The target is a bacterial protein with a putative zinc ribbon domain. Its binding site combines a helical face with neighbouring loops, and the binder is an antibody Fv.

Target sequence: MEEMTYCQSCGMPLTSGTHGTEHDGSQNKEYCLYCYKHGAFVDDHTMEEMIAISLTHMKEAGILEEQGKTEEEALAFMNDFFPELKRWKKSS

Starting design: VH: QVQLVQSGAEVKKPGSSVKVSCKASGYIFTYSAINWVRQAPGQGLEWMGRILVYGNDIDYNGKFKGRVTITADKSTSTAYMELSSLRSEDTAVYYCARENRIFFSLDYWGQGTLVTVSS VL: DIVMTQTPLSLPVTPGEPASISCRSSKSLVNSGDSNLLYWYLQKPGQSPQLLIYQASRLHSGVPDRFSGSGSGTDFTLKISRVEAEDVGVYYCAQFWNVPYTFGGGTKVEIK

Co-folded model of the target and the binder:
């Protein structure tokens, strides 16, 4: 199976040490350990709440400054990006 | 400014329990994980466990054989670590540390809590 | 459990000179995303540990650029290009690849 490069819930990069788990304890290939454990999402956030969480962490980590992006630019990107993630994608 | 403030030093007898608190401020407590790490006098660092605060999901170091209980109180932004059946070897400074969600690093540490186990 | 082995255990240094600390893991810490879940911490005398390097080679905010991390897989190195008096303390590598998370035994850096 191919491993996803980023969490399909919060957008963080996926690595072997950061994958979530299925009910049987096996590695989930699509979601990180903050979002998905034991075969279920560990939170009940809306997409908008998850964007706020991810933006907050990107700011705190200095990622926006490193990328030369304003908070407004990053939010706009996330509003386009998150709806394409598996967790948030509409069935259509 | 992220801060983790721990409860004060304790002196305990073998066989008893200790519960160390770690009050977090300066960030949204439920967005991150809290790790517990201890250090015996003159020794290195030893990981005890981690709690994902929002979902209350905990990973323990099996070395402690179920003697460690990690909890969190979301309403007070406080994490707890309880170590039971204390032995003299449990004499150590106990640290809490915040896990950065993006980099999986322990980027902010509490000041440490000395627990002394002696007869 | 992943065993982390640091060398040397003690590193006396002359101020202004370089220093190098080795960390070896019993298992590869690199994954499909090329991230190494290897971290370096400094514990100055009487203080809590503080993060220096995350993911093998990235400097934590506020860490001077005289510090650098390198390596991949099982072999990692922390370098200080010119040691200053404030750099004394015990340096620990750590892996966050698998539970239980584990630390190296530490390297005590002192001014000789």
């Amino acid at each position: 199976m191919e491993e996803m490069t980023y969490c399909q819930s919060c957008g963080m990069p996926l690595t072997s040490g950061t994958h979530g788990t299925e009910h049987d304890g096996s590695q989930n290939k699509e979601y990180c350990l903050y979002c998905y454990k034991h075969g279920a999402f560990v939170d009940d956030h809306t997409m908008e709440e998850m964007i706020a969480i991810s933006l907050t962490h990107m700011k705190e980590a200095g990622i926006l400054e490193e990328q030369g992006k304003t908070e407004e630019e990053a939010l706009a990107f996330m509003n386009d990006f998150f709806p394409e993630l598996k967790r948030w994608k509409k069935s259509s | 400014q992220v801060q983790l403030v721990q409860s004060g030093a304790e002196v305990k007898k073998p066989g008893s329990s200790v519960k160390v608190s770690c009050k977090a401020s300066g960030y949204i407590f439920t967005y991150s994980a809290i790790n517990w790490v201890r250090q015996a006098p003159g020794q290195g660092l030893e990981w005890m466990g981690r709690i994902l605060v929002y979902g209350n999901d905990i990973d323990y170091n099996g070395k402690f054989k179920g003697r460690v209980t990690i909890t969190a109180d979301k309403s007070t932004s406080t994490a707890y670590m309880e170590l039971s059946s204390l032995r003299s070897e449990d004499t150590a400074v106990y640290y809490c540390a915040r896990e950065n969600r993006i980099f999986f690093s322990l980027d902010y540490w509490g000041q440490g809590t000395l627990v002394t186990v002696s007869s | 459990d992943i065993v982390m082995t640091q060398t040397p255990l003690s590193l006396p240094v002359t101020p202004g000179e370089p220093a190098s600390i080795s960390c070896r893991s019993s298992k590869s810490l690199v994954n499909s995303g090329d991230s190494n879940l290897l971290y370096w911490y400094l514990q100055k005398p009487g203080q809590s540990p503080q993060l220096l390097i995350y993911q093998a080679s990235r400097l934590h905010s506020g860490v001077p650029d005289r510090f650098s991390g390198s390596g991949s897989g099982t072999d990692f190195t922390l370098k200080i290009s010119r040691v200053e008096a404030e750099d004394v303390g015990v340096y620990y590598c750590a892996q966050f690849w698998n539970v239980p998370y584990t630390f190296g035994g530490g390297t005590k850096v002192e001014i000789k």

Every structure and binding effect described here is a computational prediction, not a measurement. Numbering is sequential along each chain. Binder residues are marked heavy or light, and unmarked residues are the target's.

The first mutant is heavy N100H, in CDR-H3, where the asparagine only grazes Y34. Predicted affinity stays about the same, so the starting sequence remains the working design. The histidine also reaches H57, E60 and A61, but perhaps too lightly to matter.

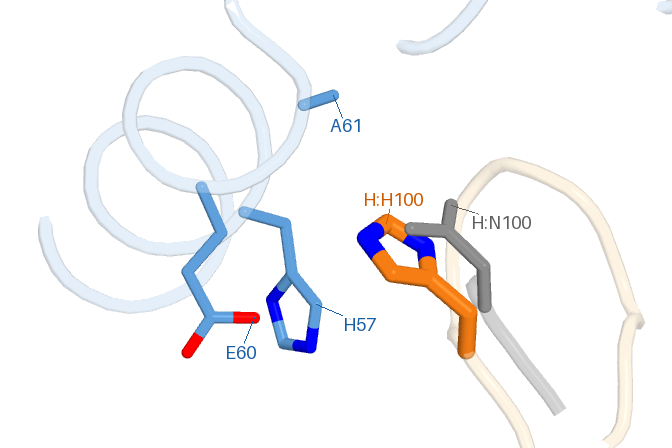
Heavy N100H beside target H57, E60 and A61, with the old side chain gray, the new one orange and target residues blue. The close-ups each come from a single predicted structure, whose polar contacts are dashed; the discussion ignores those that don't recur across predictions.

Heavy F104H replaces a CDR-H3 phenylalanine resting against T18, L33 and Y34. The change is predicted to benefit binding and joins the working design. Histidine keeps the T18 contact and hydrogen-bonds to Y34. A smaller, polar side chain may suit these hydroxyl-bearing neighbours better.

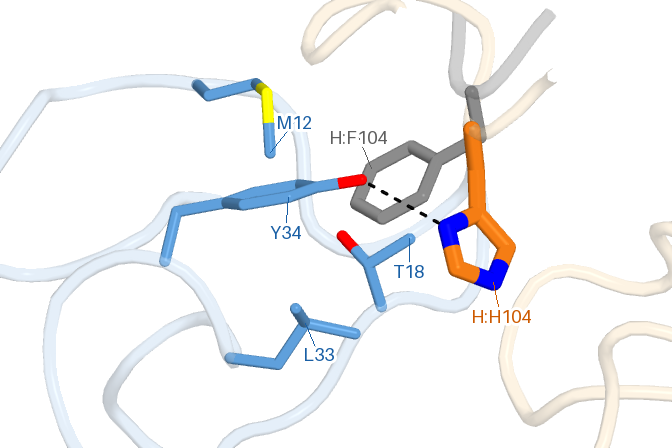
Heavy F104H with target M12, T18, L33 and Y34.

Next come heavy T30S, light S32D and light G33N. Beforehand, heavy T30 has no steady contact, light S32 hydrogen-bonds to E3 and light G33 brushes T15. This mutant is expected to stick about as well as the working design and is set aside. The aspartate pairs with K29, while the asparagine meets L14 and T15 and hydrogen-bonds to H19, all without evident net benefit.

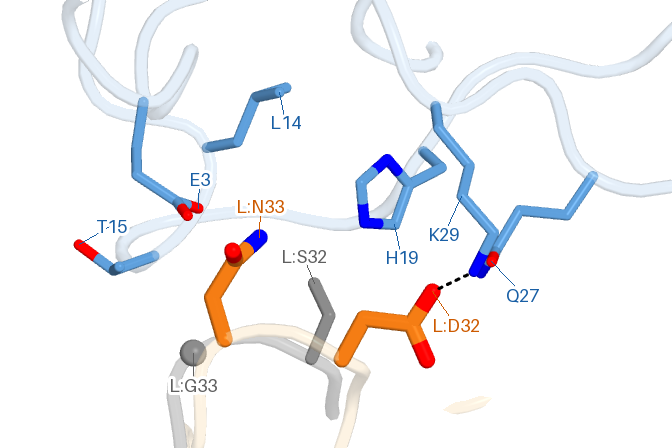
Light G33N and S32D with target E3, L14, T15, H19 and K29.

Heavy R50S, Y54R and I102D alter an arginine near the like-charged K37, a tyrosine contacting D43, D44 and H45, and an isoleucine against M12, H57 and A61. The computed result is a loss of binding. Heavy R54 forms a salt bridge with D43, but heavy S50 makes no steady contact and heavy D102 only hydrogen-bonds to H57. Placing a charge in a largely nonpolar patch is one plausible cost.

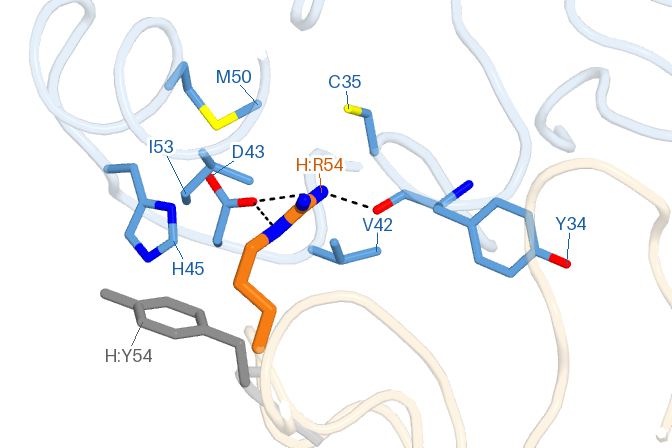
Heavy Y54R with target Y34, D43, H45 and M50.

Heavy D57L, heavy R101L and light N31L introduce three leucines. The aspartate touches V42 and forms a salt bridge with K37, the arginine lies against Y34 and H57, and the asparagine meets G17. Predicted affinity falls sharply. The mutant cannot be placed reliably on the target, so no contacts are available to explain the drop.

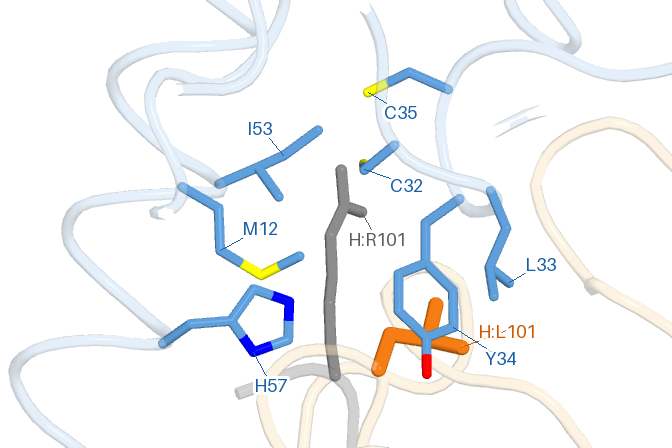
Heavy R101L, laid onto the working design's pose, with target M12, Y34, I53 and H57.

Heavy Y54K, heavy N100S and light Q55S follow. The tyrosine lies on D43 and H45 and hydrogen-bonds to D44, whereas the other two make little or no contact. The combination is predicted to be detrimental. Lysine retains only H45 and neither serine adds anything, which suggests that the tyrosine's ring and hydroxyl are missed.

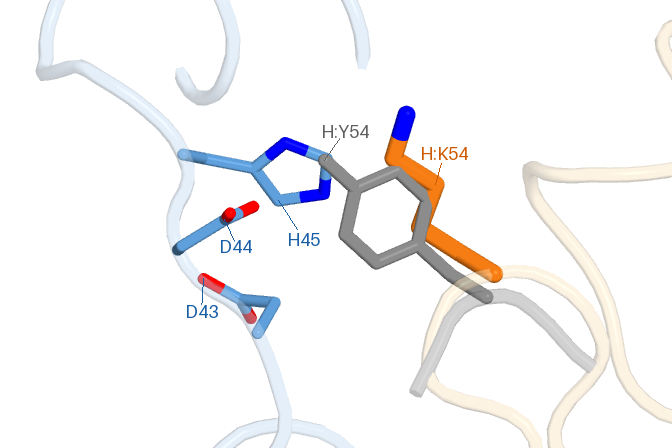
Heavy Y54K with target D43, D44 and H45.

Heavy H104Q replaces the histidine that touches T18 and hydrogen-bonds to Y34. The mutant is modelled to bind about as well as the working design, and histidine stays. Glutamine keeps T18 without the hydrogen bond, so polarity or size may matter more here than that particular bond.

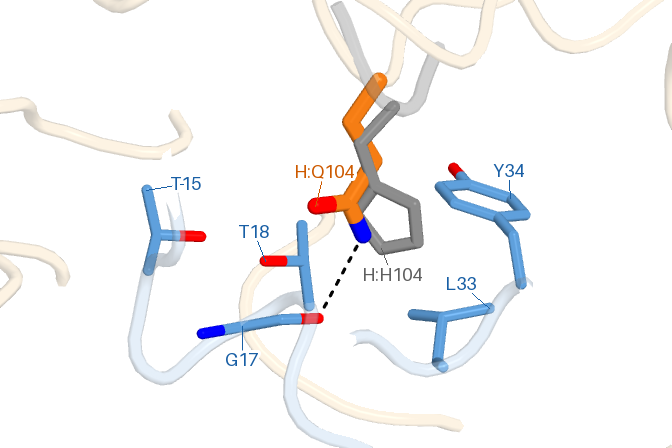
Heavy H104Q with target T18, L33 and Y34.

Heavy R101Y, heavy H104F and light S35T change the arginine on Y34 and H57, the histidine on T18 and Y34, and a serine hydrogen-bonded to the T15 backbone. The result is a large loss in computed binding. Tyrosine keeps the arginine's partners and phenylalanine meets L33 and Y34, but both hydrogen bonds disappear. Their loss and the missing charge could each contribute.

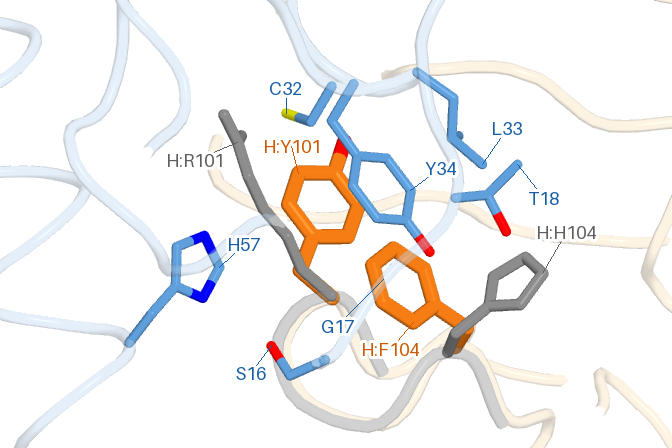
Heavy R101Y and H104F with target T18, L33, Y34 and H57.

Heavy Y27G, D57L and R101K replace a tyrosine without steady contacts, the aspartate paired with K37, and the arginine on Y34 and H57. Predicted affinity goes down. Glycine skims E60 and lysine adds contacts with C10 and M12. Leucine still touches K37 and V42 but cannot form a salt bridge, which may outweigh those additions.

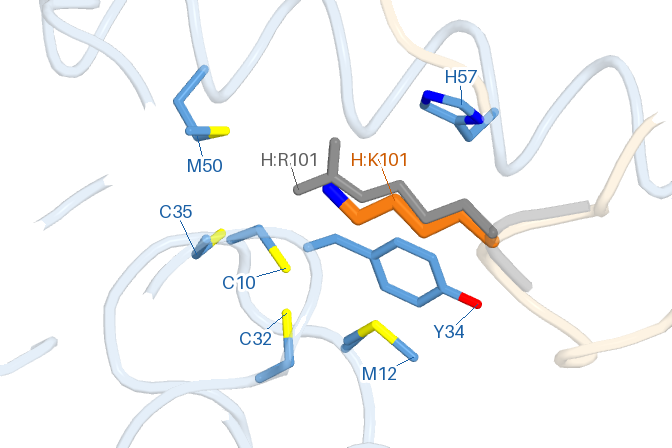
Heavy R101K with target C10, M12, Y34 and H57.

Heavy S32Y, heavy N100H and light N31T involve three loops. The old heavy residues graze H57 and Y34, respectively, and light N31 rests on G17. Together the changes are predicted to be strongly beneficial, and all enter the working design. Both new rings lie against H57 and hydrogen-bond to E60, while the threonine meets S16 and bonds to the T15 backbone. Since heavy N100H alone is neutral earlier, the gain probably needs at least one of its companions.

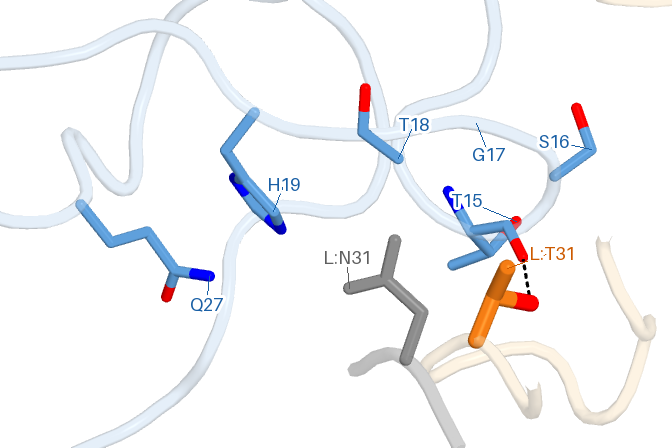
Light N31T with target T15, S16, G17 and T18.

Next are heavy Y32K, R50W and R101V. Heavy Y32 engages H57 and E60, heavy R50 sits near K37, and heavy R101 now spans C10, M12, Y34, I53 and H57. This mutant is expected to stick far worse than the working design. No dependable pose emerges, though a short valine seems unlikely to cover what the long arginine does.

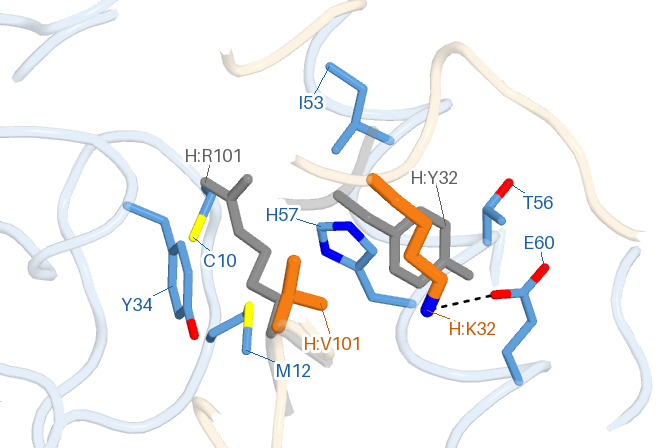
Heavy R101V and Y32K with target M12, Y34, I53, H57 and E60.

Heavy I102L, heavy F103K and light S32D change an isoleucine among M12, H57, M58 and I63, a phenylalanine on A61, and a serine skimming E3 and T15. Computed binding shows a gain, and all three are carried forward. Leucine and lysine keep their predecessors' partners, while aspartate forms hydrogen bonds with S16. Those bonds or a better leucine fit may help, but neither is tested alone, and light S32D also appears in an earlier neutral combination.

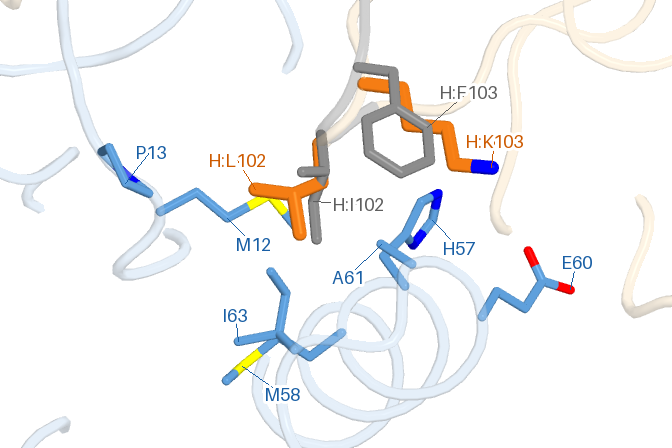
Heavy I102L and F103K with target M12, H57, M58, A61 and I63.

Heavy Y32S restores the original CDR-H1 serine in place of the tyrosine on H57 and E60. Predicted affinity drops. Serine scarcely reaches H57 and makes no hydrogen bond to E60. This single change shows that the tyrosine contributes, probably by reaching the helix with both ring and hydroxyl.

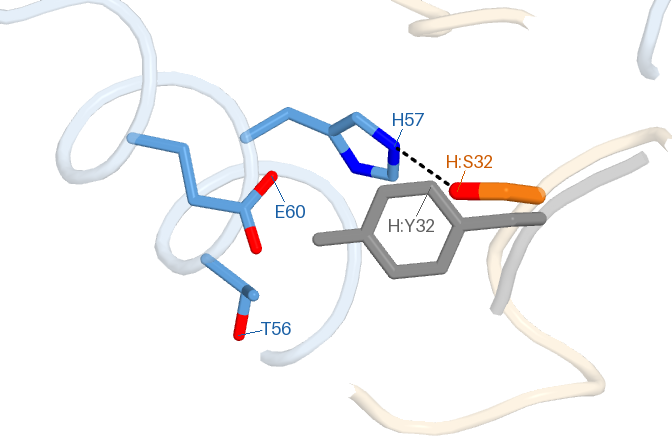
Heavy Y32S with target T56, H57 and E60.

Heavy L102K replaces the leucine nestled among M12, H57, M58 and I63. The change is predicted to be highly detrimental. Lysine retains H57 and I63 but loses both methionines. Together with the earlier aspartate mutant, this suggests that the patch disfavors charge of either sign.

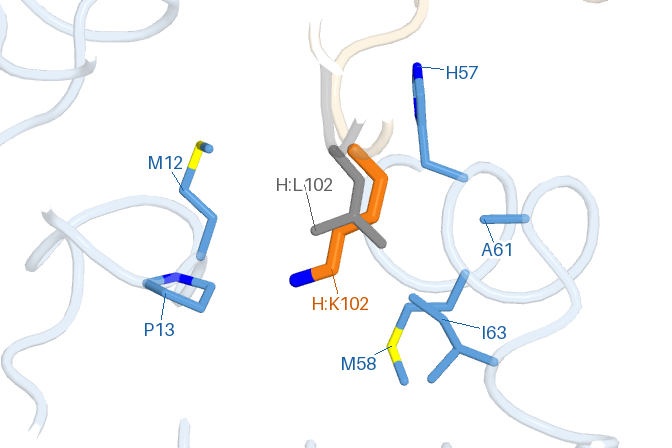
Heavy L102K with target M12, H57, M58 and I63.

Heavy Y31P, heavy R50H and light G33L replace a tyrosine on A52, I53 and T56, the arginine near K37, and a glycine brushing T15. The mutant is modelled to bind less well than the working design. Histidine only grazes K37, leucine meets M4 and T15, and proline keeps just I53. Reduced coverage of the helix is a plausible cause.

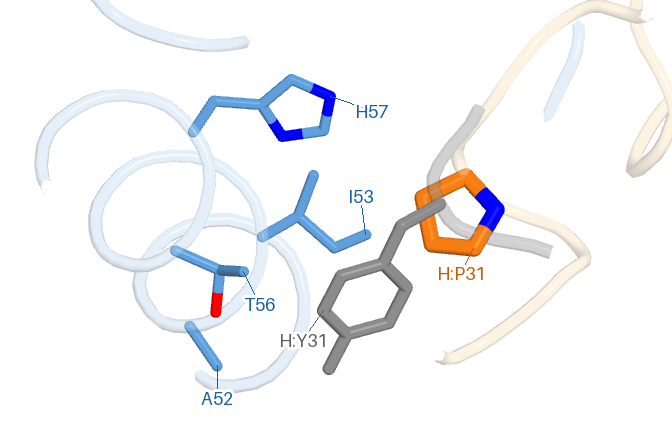
Heavy Y31P with target A52, I53, T56 and H57.

The best design overall carries heavy S32Y, N100H, I102L, F103K and F104H, plus light N31T and S32D. It is predicted to bind far better than the start, through a confidently modelled interface.

Final design: VH: QVQLVQSGAEVKKPGSSVKVSCKASGYIFTYYAINWVRQAPGQGLEWMGRILVYGNDIDYNGKFKGRVTITADKSTSTAYMELSSLRSEDTAVYYCAREHRLKHSLDYWGQGTLVTVSS VL: DIVMTQTPLSLPVTPGEPASISCRSSKSLVTDGDSNLLYWYLQKPGQSPQLLIYQASRLHSGVPDRFSGSGSGTDFTLKISRVEAEDVGVYYCAQFWNVPYTFGGGTKVEIK

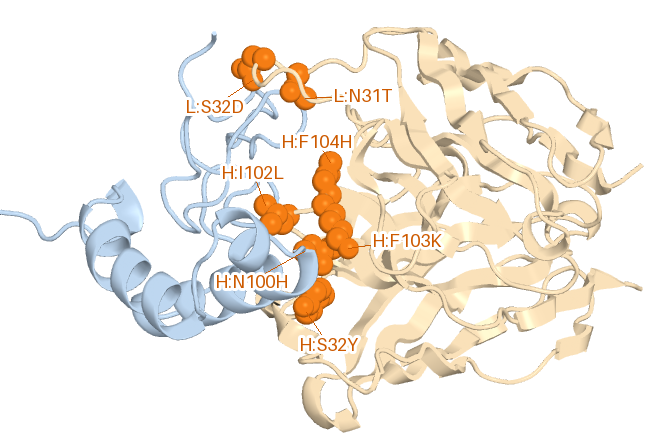
The final complex, with the target pale blue, the binder pale orange and side chains that differ from the start as orange spheres.

On the helical face, the predictions favor tyrosine at heavy 32 against H57 and E60, and a nonpolar side chain such as leucine at heavy 102 among M12, M58 and I63. Beside T18 and Y34, they favor polar histidine or glutamine at heavy 104. Single changes support all three preferences.

Evidence from combined changes is less certain. It favors keeping heavy R101 across Y34 and H57, heavy Y31 on the helix, heavy Y54 by D44 and heavy D57 paired with K37. It also points to hydrogen-bonding side chains at heavy 100, facing E60, and small polar ones at light 31 and 32, near T15 and S16. The predictions argue against charge at heavy 102, trading away the interface tyrosines, and assuming that extra contacts alone will improve binding.